Student: What is the target, and where does the binder sit on it?

Tutor: It is a DUF1064 domain-containing protein from Parasutterella, possibly just one domain of it. The site combines an exposed strand edge, neighboring hydrophobic side chains, and the end of a helix with its following loop.

Student: The target sequence is MNKTETAFAAMLETRKRSGEIVDYWFEAVSFKIADNQCRYTPDFLVLLNDMSLVVFEVKGSFRIIADDAKVKCKVFSSKYPLQLYIVAPRPKKVGAGWECLSYTDEQPPINLN

The starting design, an 87-residue minibinder, is MGELKYENKKLAIYYDNGKLKKVKKVEDPNPYVITIKEPSLDKLEGLALKFFRLAFGIDEPEKYFSIEIKESPDGKTATLIATLLKN

Predicted structure:
């Protein structure tokens, strides 16, 4: 778990303790997305209070996402019914919290501030 | 369009003349292969099926999918393989 992932996990722990989410796991599941051993493992799996599951991919910056990571996230989002959110820390001068990208135009189900 | 047999926020499953016609709201990567990186099969068999139900938003997935669960030789993971039924 890198520094950015550790920071997101700390935020998720806060949300769990406040009751905003039920639970979360780091790298808990792997999904086949294509033949020839093409799989995707999201950084975080989150169980929401409505008993639905969502996944988060944590990046240090939206500017620096490898092309293969983008492809895997897009393919996963189209093939599996779990919502995927890509998150990165807000720039330090903007404030605390996380910026979010979704390939399905859905807002994240948790407070990212 | 066939007869709607099941629908939730994530899935809509249609049958035509008793045959599975399609699954809507996601592209179908059939079979769905999901590996859970958690404890042994004694704990994971129930967990893998529970995970599938929550992830797909479906209460009785065995009505629409053939489901196989395999534990890894070291007992650390379980792989769920779900294939849409043809009938």
């Amino acid at each position: 778990m890198n520094k950015t992932e550790t920071a997101f996990a700390a935020m998720l722990e806060t949300r769990k303790r406040s009751g905003e989410i039920v639970d979360y796991w780091f790298e808990a599941v792997s999904f086949k997305i294509a033949d020839n051993q093409c799989r995707y493992t999201p950084d975080f799996l989150v169980l929401l209070n409505d008993m639905s599951l969502v996944v988060f991919e944590v990046k240090g910056s939206f500017r620096i996402i490898a092309d293969d990571a983008k492809v895997k996230c897009k393919v996963f989002s189209s093939k599996y019914p779990l919502q995927l959110y890509i998150v990165a820390p807000r720039p330090k001068k903007v404030g605390a919290g996380w910026e979010c990208l979704s390939y399905t135009d859905e807002q994240p189900p948790i407070n990212l501030n | 369009m066939g007869e709607l047999k099941y629908e939730n926020k994530k899935l809509a499953i249609y049958y035509d003349n008793g045959k599975l016609k399609k699954v809507k709201k996601v592209e179908d990567p059939n079979p769905y292969v999901i590996t859970i990186k958690e404890p042994s099969l004694d704990k994971l068999e129930g967990l893998a099926l529970k995970f599938f139900r929550l992830a797909f938003g479906i209460d009785e997935p065995e009505k629409y999918f053939s489901i196989e669960i395999k534990e890894s030789p070291d007992g650390k993971t379980a792989t769920l393989i779900a294939t849409l039924l043809k009938n």

How much of what follows is measured?

Tutor: None: structures and outcomes alike are predictions, with no affinity experiments behind them. Every mutation is in the binder, and each mutant is built on, and compared with, the best design so far.

Student: What does V26→F/I34→T do?

Tutor: V26, in a loop, rests on target P81, while I34, in the binder's fourth strand, packs against target F31 and Y80. The pair is predicted to be very harmful, and no reliable pose emerges. Threonine may be too polar for those aromatic rings, or phenylalanine too bulky for the loop; the effects cannot be separated.

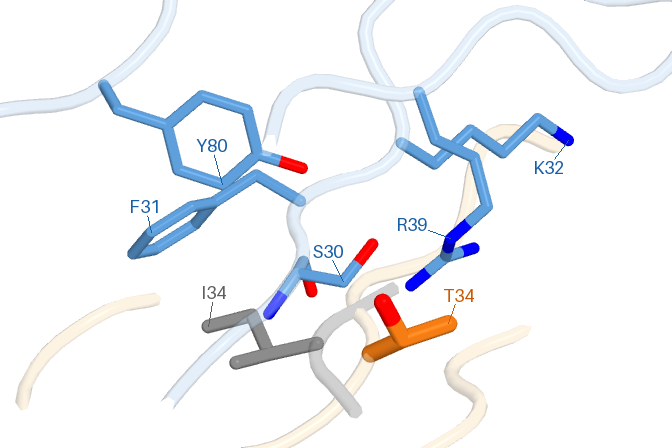
I34→T laid onto the earlier pose near target F31 and Y80, with the old side chain gray, the new one orange and target residues blue. Dashes in these pictures mark polar contacts in a single prediction; the discussion ignores those that don't recur across predictions.

Student: What about L54→G?

Tutor: L54, in the binder's first helix, lies against target M51 and L53. This mutant is a poorer predicted binder. The glycine makes a backbone hydrogen bond with target L53, but the pose shifts and binder F51 leaves target V29 and L45, though it gains L82. Glycine's flexibility may unsettle the helix.

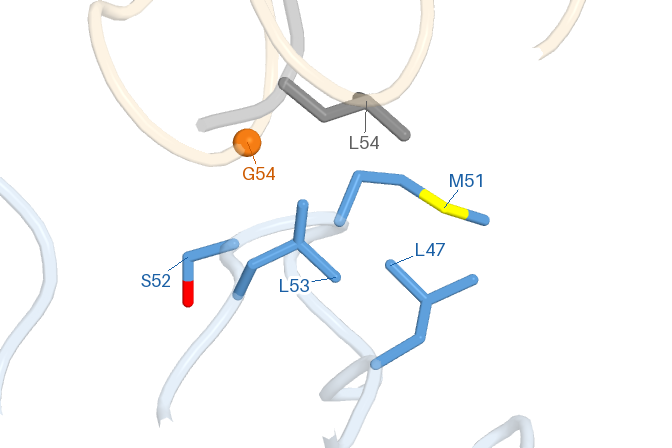
L54→G beside target M51, S52 and L53.

Student: And L49→R/A78→L?

Tutor: Neither L49, in the first helix, nor A78, in the sixth strand, steadily touches the target. The mutant comes out far behind in the prediction, without a dependable pose. Contacts don't explain this, although the binder's own fold might be disturbed.

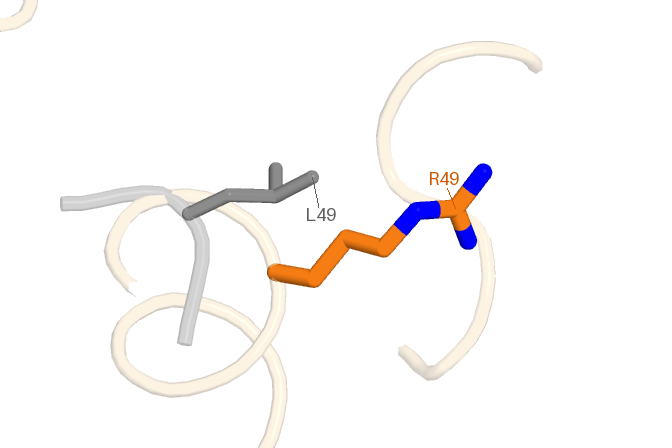
L49→R, with no target residue close enough to draw.

Student: How does F51→R fare?

Tutor: F51 reaches from the first helix to target V29, F31, L45 and L53. Replacing it is computed to be strongly unfavorable, and the binder cannot be placed with confidence. This hydrophobic patch probably offers nothing to compensate for burying arginine's charge.

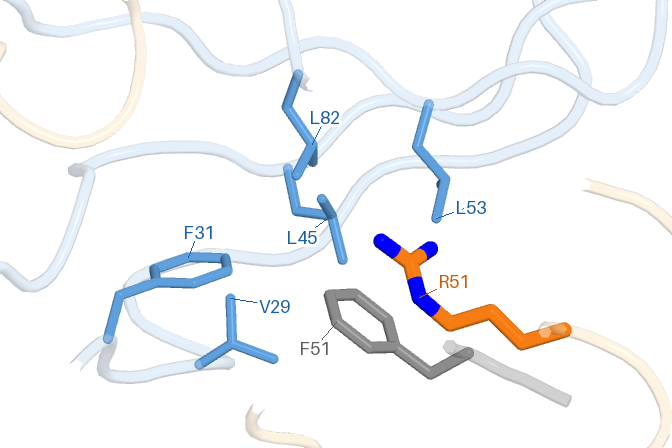
F51→R laid onto the earlier pose, among target V29, F31, L45, L53 and L82.

Student: What happens with F56→Y?

Tutor: F56, in the same helix, packs on target Y80 and P81. The mutant is a much poorer predicted binder, with no trustworthy pose. Tyrosine adds only a hydroxyl, so perhaps that group lacks room or a hydrogen-bond partner.

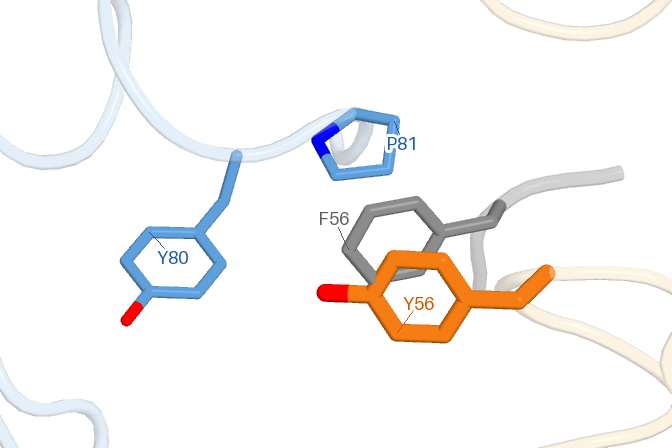
F56→Y beside target Y80 and P81.

Student: And I34→V/A55→L?

Tutor: I34 bridges target F31 and Y80, and the helix residue A55 touches target L82. Together the mutations are predicted to be harmful. Valine keeps F31 but loses Y80, leucine still meets L82, and binder D28 gains a salt bridge to target K79. Shorter reach at 34 or crowding at 55 could be responsible.

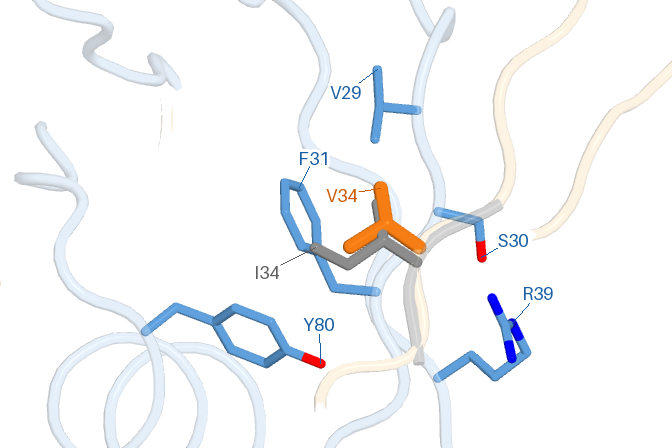
I34→V near target F31 and Y80.

Student: What about L54→F/F56→V?

Tutor: L54 covers target M51 and L53, and F56 covers target Y80 and P81. This pair comes out behind in the prediction. The new F54 meets target M51 and S52, while V56 keeps only P81. The pose shifts, taking binder F51 off target V29, L45 and L53. New contacts around target K79 and P81 apparently cannot make up for that packing.

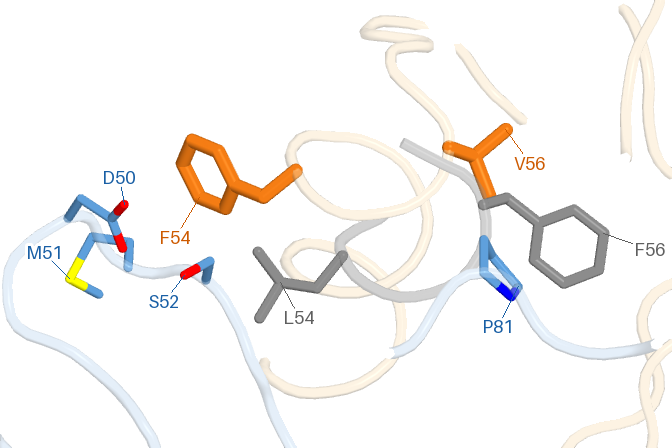
L54→F/F56→V near target M51, S52 and P81, with the old binder laid onto the new pose.

Student: What does I36→L do?

Tutor: I36, in the fourth strand, packs on target V29. The swap is predicted to be harmless, though no improvement, so it is not kept. Leucine only grazes target A28 and V29, suggesting that a snug fit is not essential here.

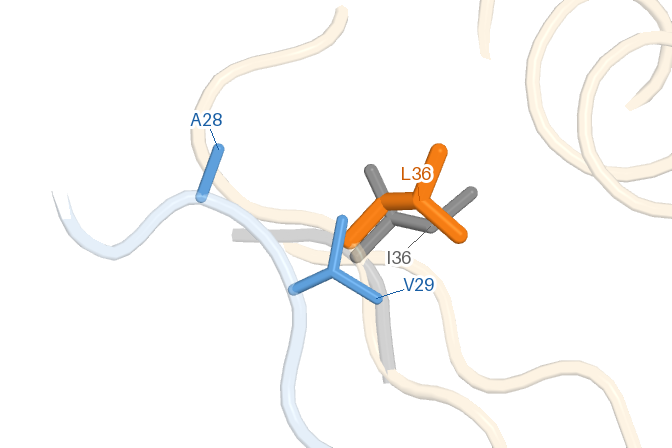
I36→L beside target A28 and V29.

Student: And A55→G?

Tutor: Alanine's methyl group rests against target L82. Removing it is computed to be unfavorable. Glycine scarcely reaches target P81 and L82, so the likely costs are a small hydrophobic contact and some helix stability.

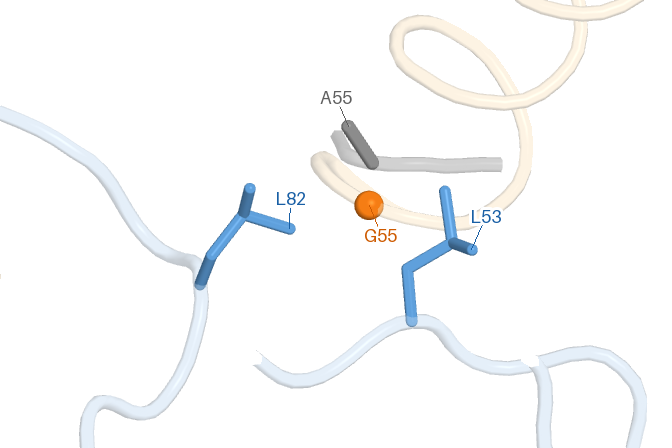
A55→G near target L53 and L82.

Student: How does E27→N/I36→Q fare?

Tutor: E27, in a loop, has a backbone hydrogen bond with target S78 and a salt bridge with target K79; I36 touches target V29. The mutant is a poorer predicted binder. Asparagine holds no steady contact, glutamine just brushes target A28 and V29, and binder F51 loses target L45 and L53. Since leucine's loose fit at 36 is tolerated, the lost loop contacts or glutamine's polarity seem likelier causes.

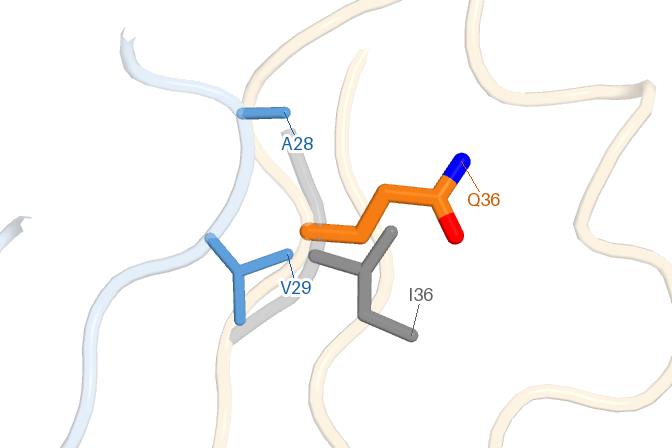
I36→Q beside target A28 and V29.

Student: What about K37→T?

Tutor: K37, in the fourth strand, packs on target A28 and pairs with its backbone. This mutant comes out ahead in the prediction and becomes the best design so far. Threonine keeps the backbone bond while the pose shifts: binder E38 and L47 reach target W25, and binder D28 forms a salt bridge with target K79. Binder F51 gives up target L45 and L53, so that loss is not always costly. The benefit may come from the new seating more than from threonine's own contacts.

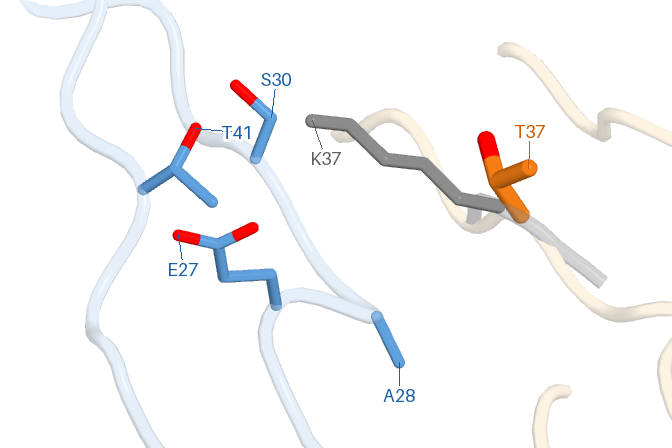
K37→T near target E27, A28, S30 and T41.

Student: With T37 in place, what does K25→P/P31→D do?

Tutor: K25, in the third strand, has no steady target contact, and P31, in a loop, only skims target K32. The pair is predicted to be helpful and is carried forward. P25 still makes no steady contact. The backbone of D31 hydrogen-bonds to target K79, though its charge sits near the like-charged target D35. Binder D28 loses its salt bridge, and binder V33 its bond to target Y80. The contacts give no clear explanation, and neither mutation can take the credit alone.

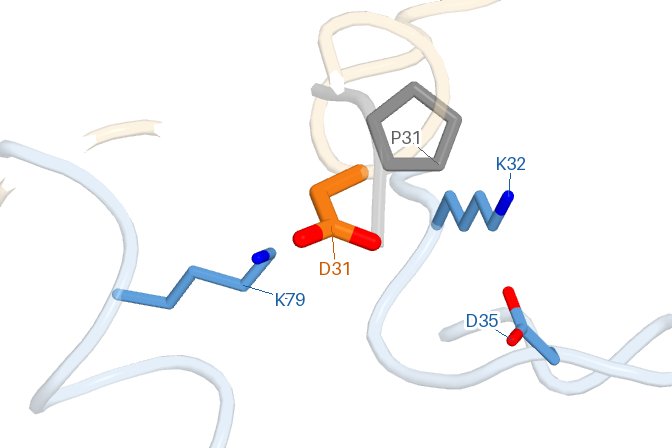
P31→D among target K32, D35 and K79.

Student: And K9→G/T35→I?

Tutor: K9 is a loop residue without steady target contact; T35, in the fourth strand, pairs with the backbone of target S30. The combination is computed to be favorable and becomes the best design so far. G9 makes no steady contact, while isoleucine keeps the pairing and packs on target S30 and R39. Binder D31 gains a salt bridge to target K32, and binder V33 regains its bond to target Y80. Isoleucine suits strands and could cover the nonpolar part of arginine's side chain, but the glycine may contribute too.

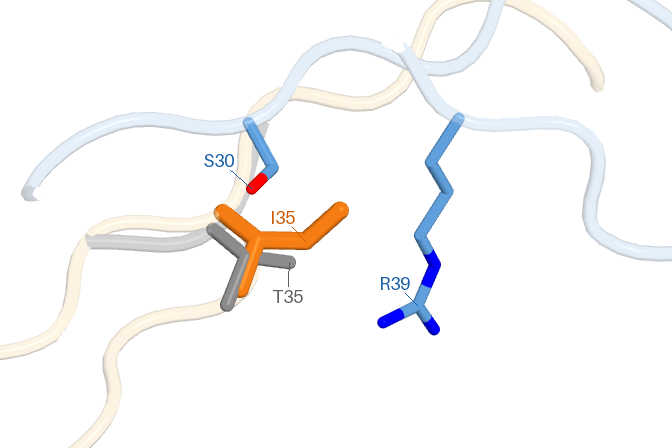
T35→I beside target S30 and R39.

Student: What happens with A55→Y?

Tutor: A55 still sits against target L82. The mutant falls far behind in the prediction. Tyrosine reaches target P81 and L82, but binder F56 loses P81, binder Y32 loses its hydrogen bond to target K79, and binder D31 stops packing on target K32. The large ring probably wedges its neighbors away.

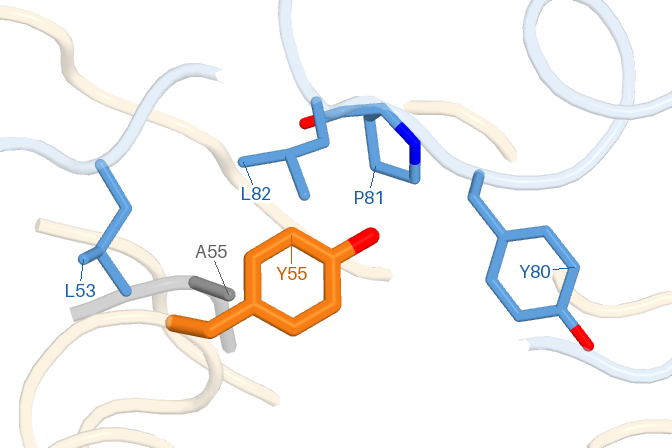
A55→Y among target L53, Y80, P81 and L82.

Student: What about L54→S?

Tutor: L54 still packs on target M51 and L53. Serine is predicted to be harmless, with no gain, so leucine stays. It touches target S52 and L53 and hydrogen-bonds to the L53 backbone, while binder K50 picks up target L47. A polar contact can apparently stand in for leucine's bulk here.

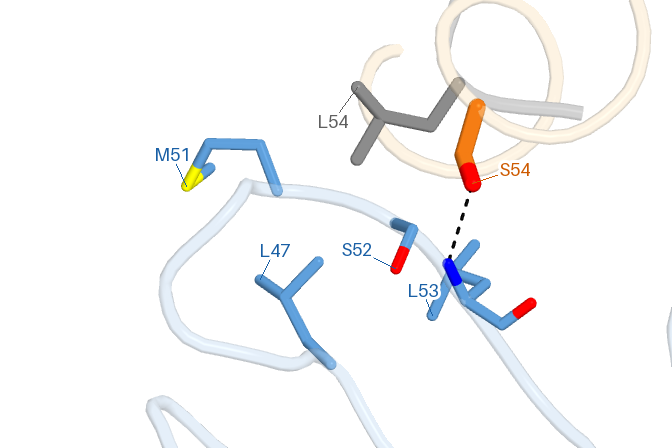
L54→S near target L47, M51, S52 and L53.

Student: And A48→S/A78→L?

Tutor: A48, in the first helix, and A78 both lack steady target contacts. The mutant comes out level in the prediction and is not kept. Neither new residue engages the target. Tolerance of L78 here points to L49→R as the trouble in the earlier pair, although the surrounding design has changed.

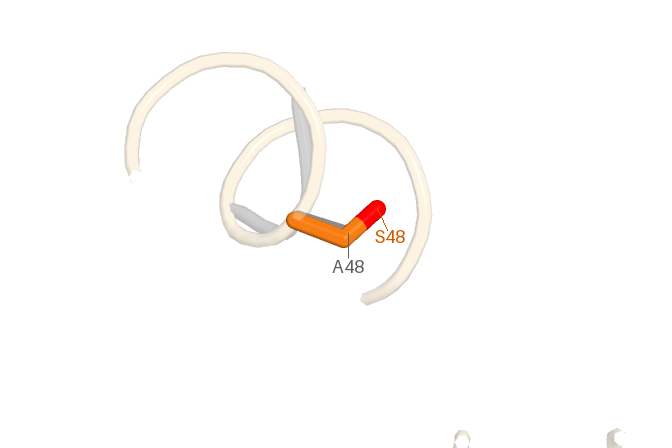
A48→S, with no target residue close enough to draw.

Student: How does P25→E/L54→A fare?

Tutor: P25 now lightly touches target S78 and K79, and L54 lies on target M51 and L53. The pair is computed to be neutral and is not adopted. Glutamate forms a backbone hydrogen bond with target S78, and alanine packs on target S52 and L53. Position 54 again seems to accept a small side chain, so glycine's earlier cost may reflect its flexibility or the earlier pose.

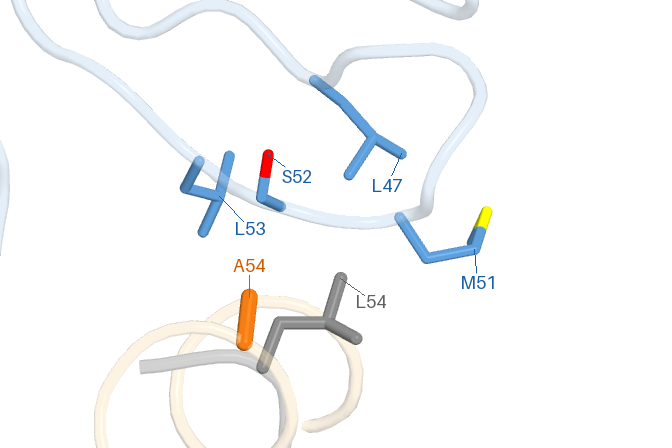
L54→A near target L47, M51, S52 and L53.

Student: What does the reversal T37→K do?

Tutor: T37 pairs with the backbone of target A28. Restoring lysine is predicted to be harmless but no better, so threonine remains. Lysine keeps the same backbone bond. Threonine's earlier advantage thus seems to depend on context, perhaps because the later mutations now hold the pose.

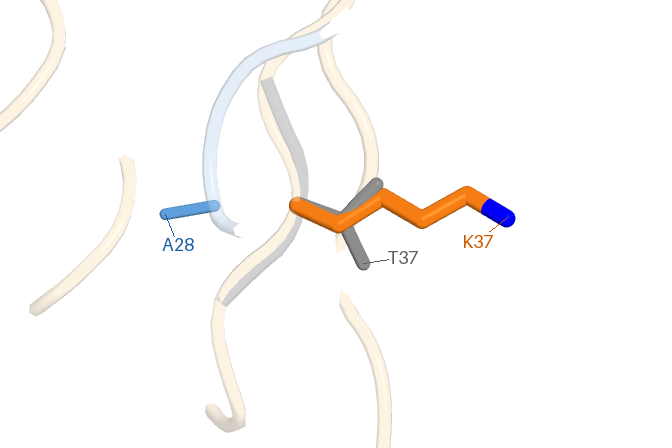
T37→K beside target A28.

Student: Which design is best overall?

Tutor: The one carrying K9→G/K25→P/P31→D/T35→I/K37→T. It is a far better predicted binder than the start, with a confidently modelled interface.

Its sequence is MGELKYENGKLAIYYDNGKLKKVKPVEDPNDYVIIITEPSLDKLEGLALKFFRLAFGIDEPEKYFSIEIKESPDGKTATLIATLLKN

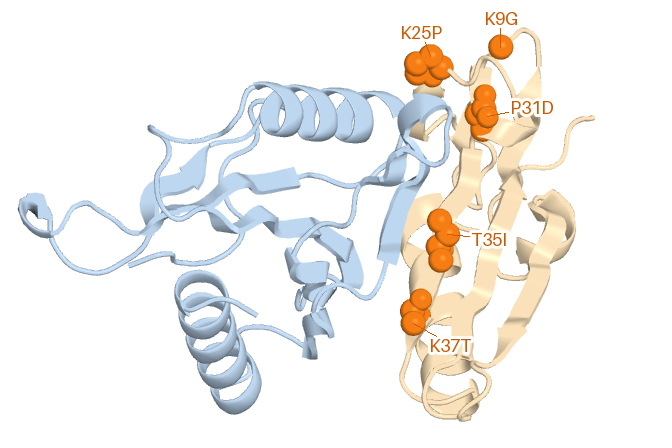
The whole final complex, with the target pale blue, the binder pale orange and side chains that differ from the start as orange spheres.

Student: So what does this target want from a binder?

Tutor: The predictions favor a strand paired along its exposed edge, with binder V33, I35 and T37 making backbone bonds to target K32, S30 and A28. Binder position 34 seems to need a hydrophobe long enough to reach both target F31 and Y80. Isoleucine at 35 and aspartate at 31, near target K32, belong to the favored design, though neither is tested alone. Position 36 accepts isoleucine or leucine, and 37 ultimately accepts threonine or lysine.

Beside that strand, the predictions favor a helix with a tightly fitted nonpolar face: binder F51 on target V29, F31, L53 and L82, a small alanine at 55 against target L82, and phenylalanine at 56 on target P81. Position 54 is more forgiving, taking leucine, serine or alanine.

They disfavor arginine at 51, tyrosine at 56, glycine at 54 or 55, and a bulky ring at 55. Arginine at 49 is also suspect, even though that position makes no steady contact with the target.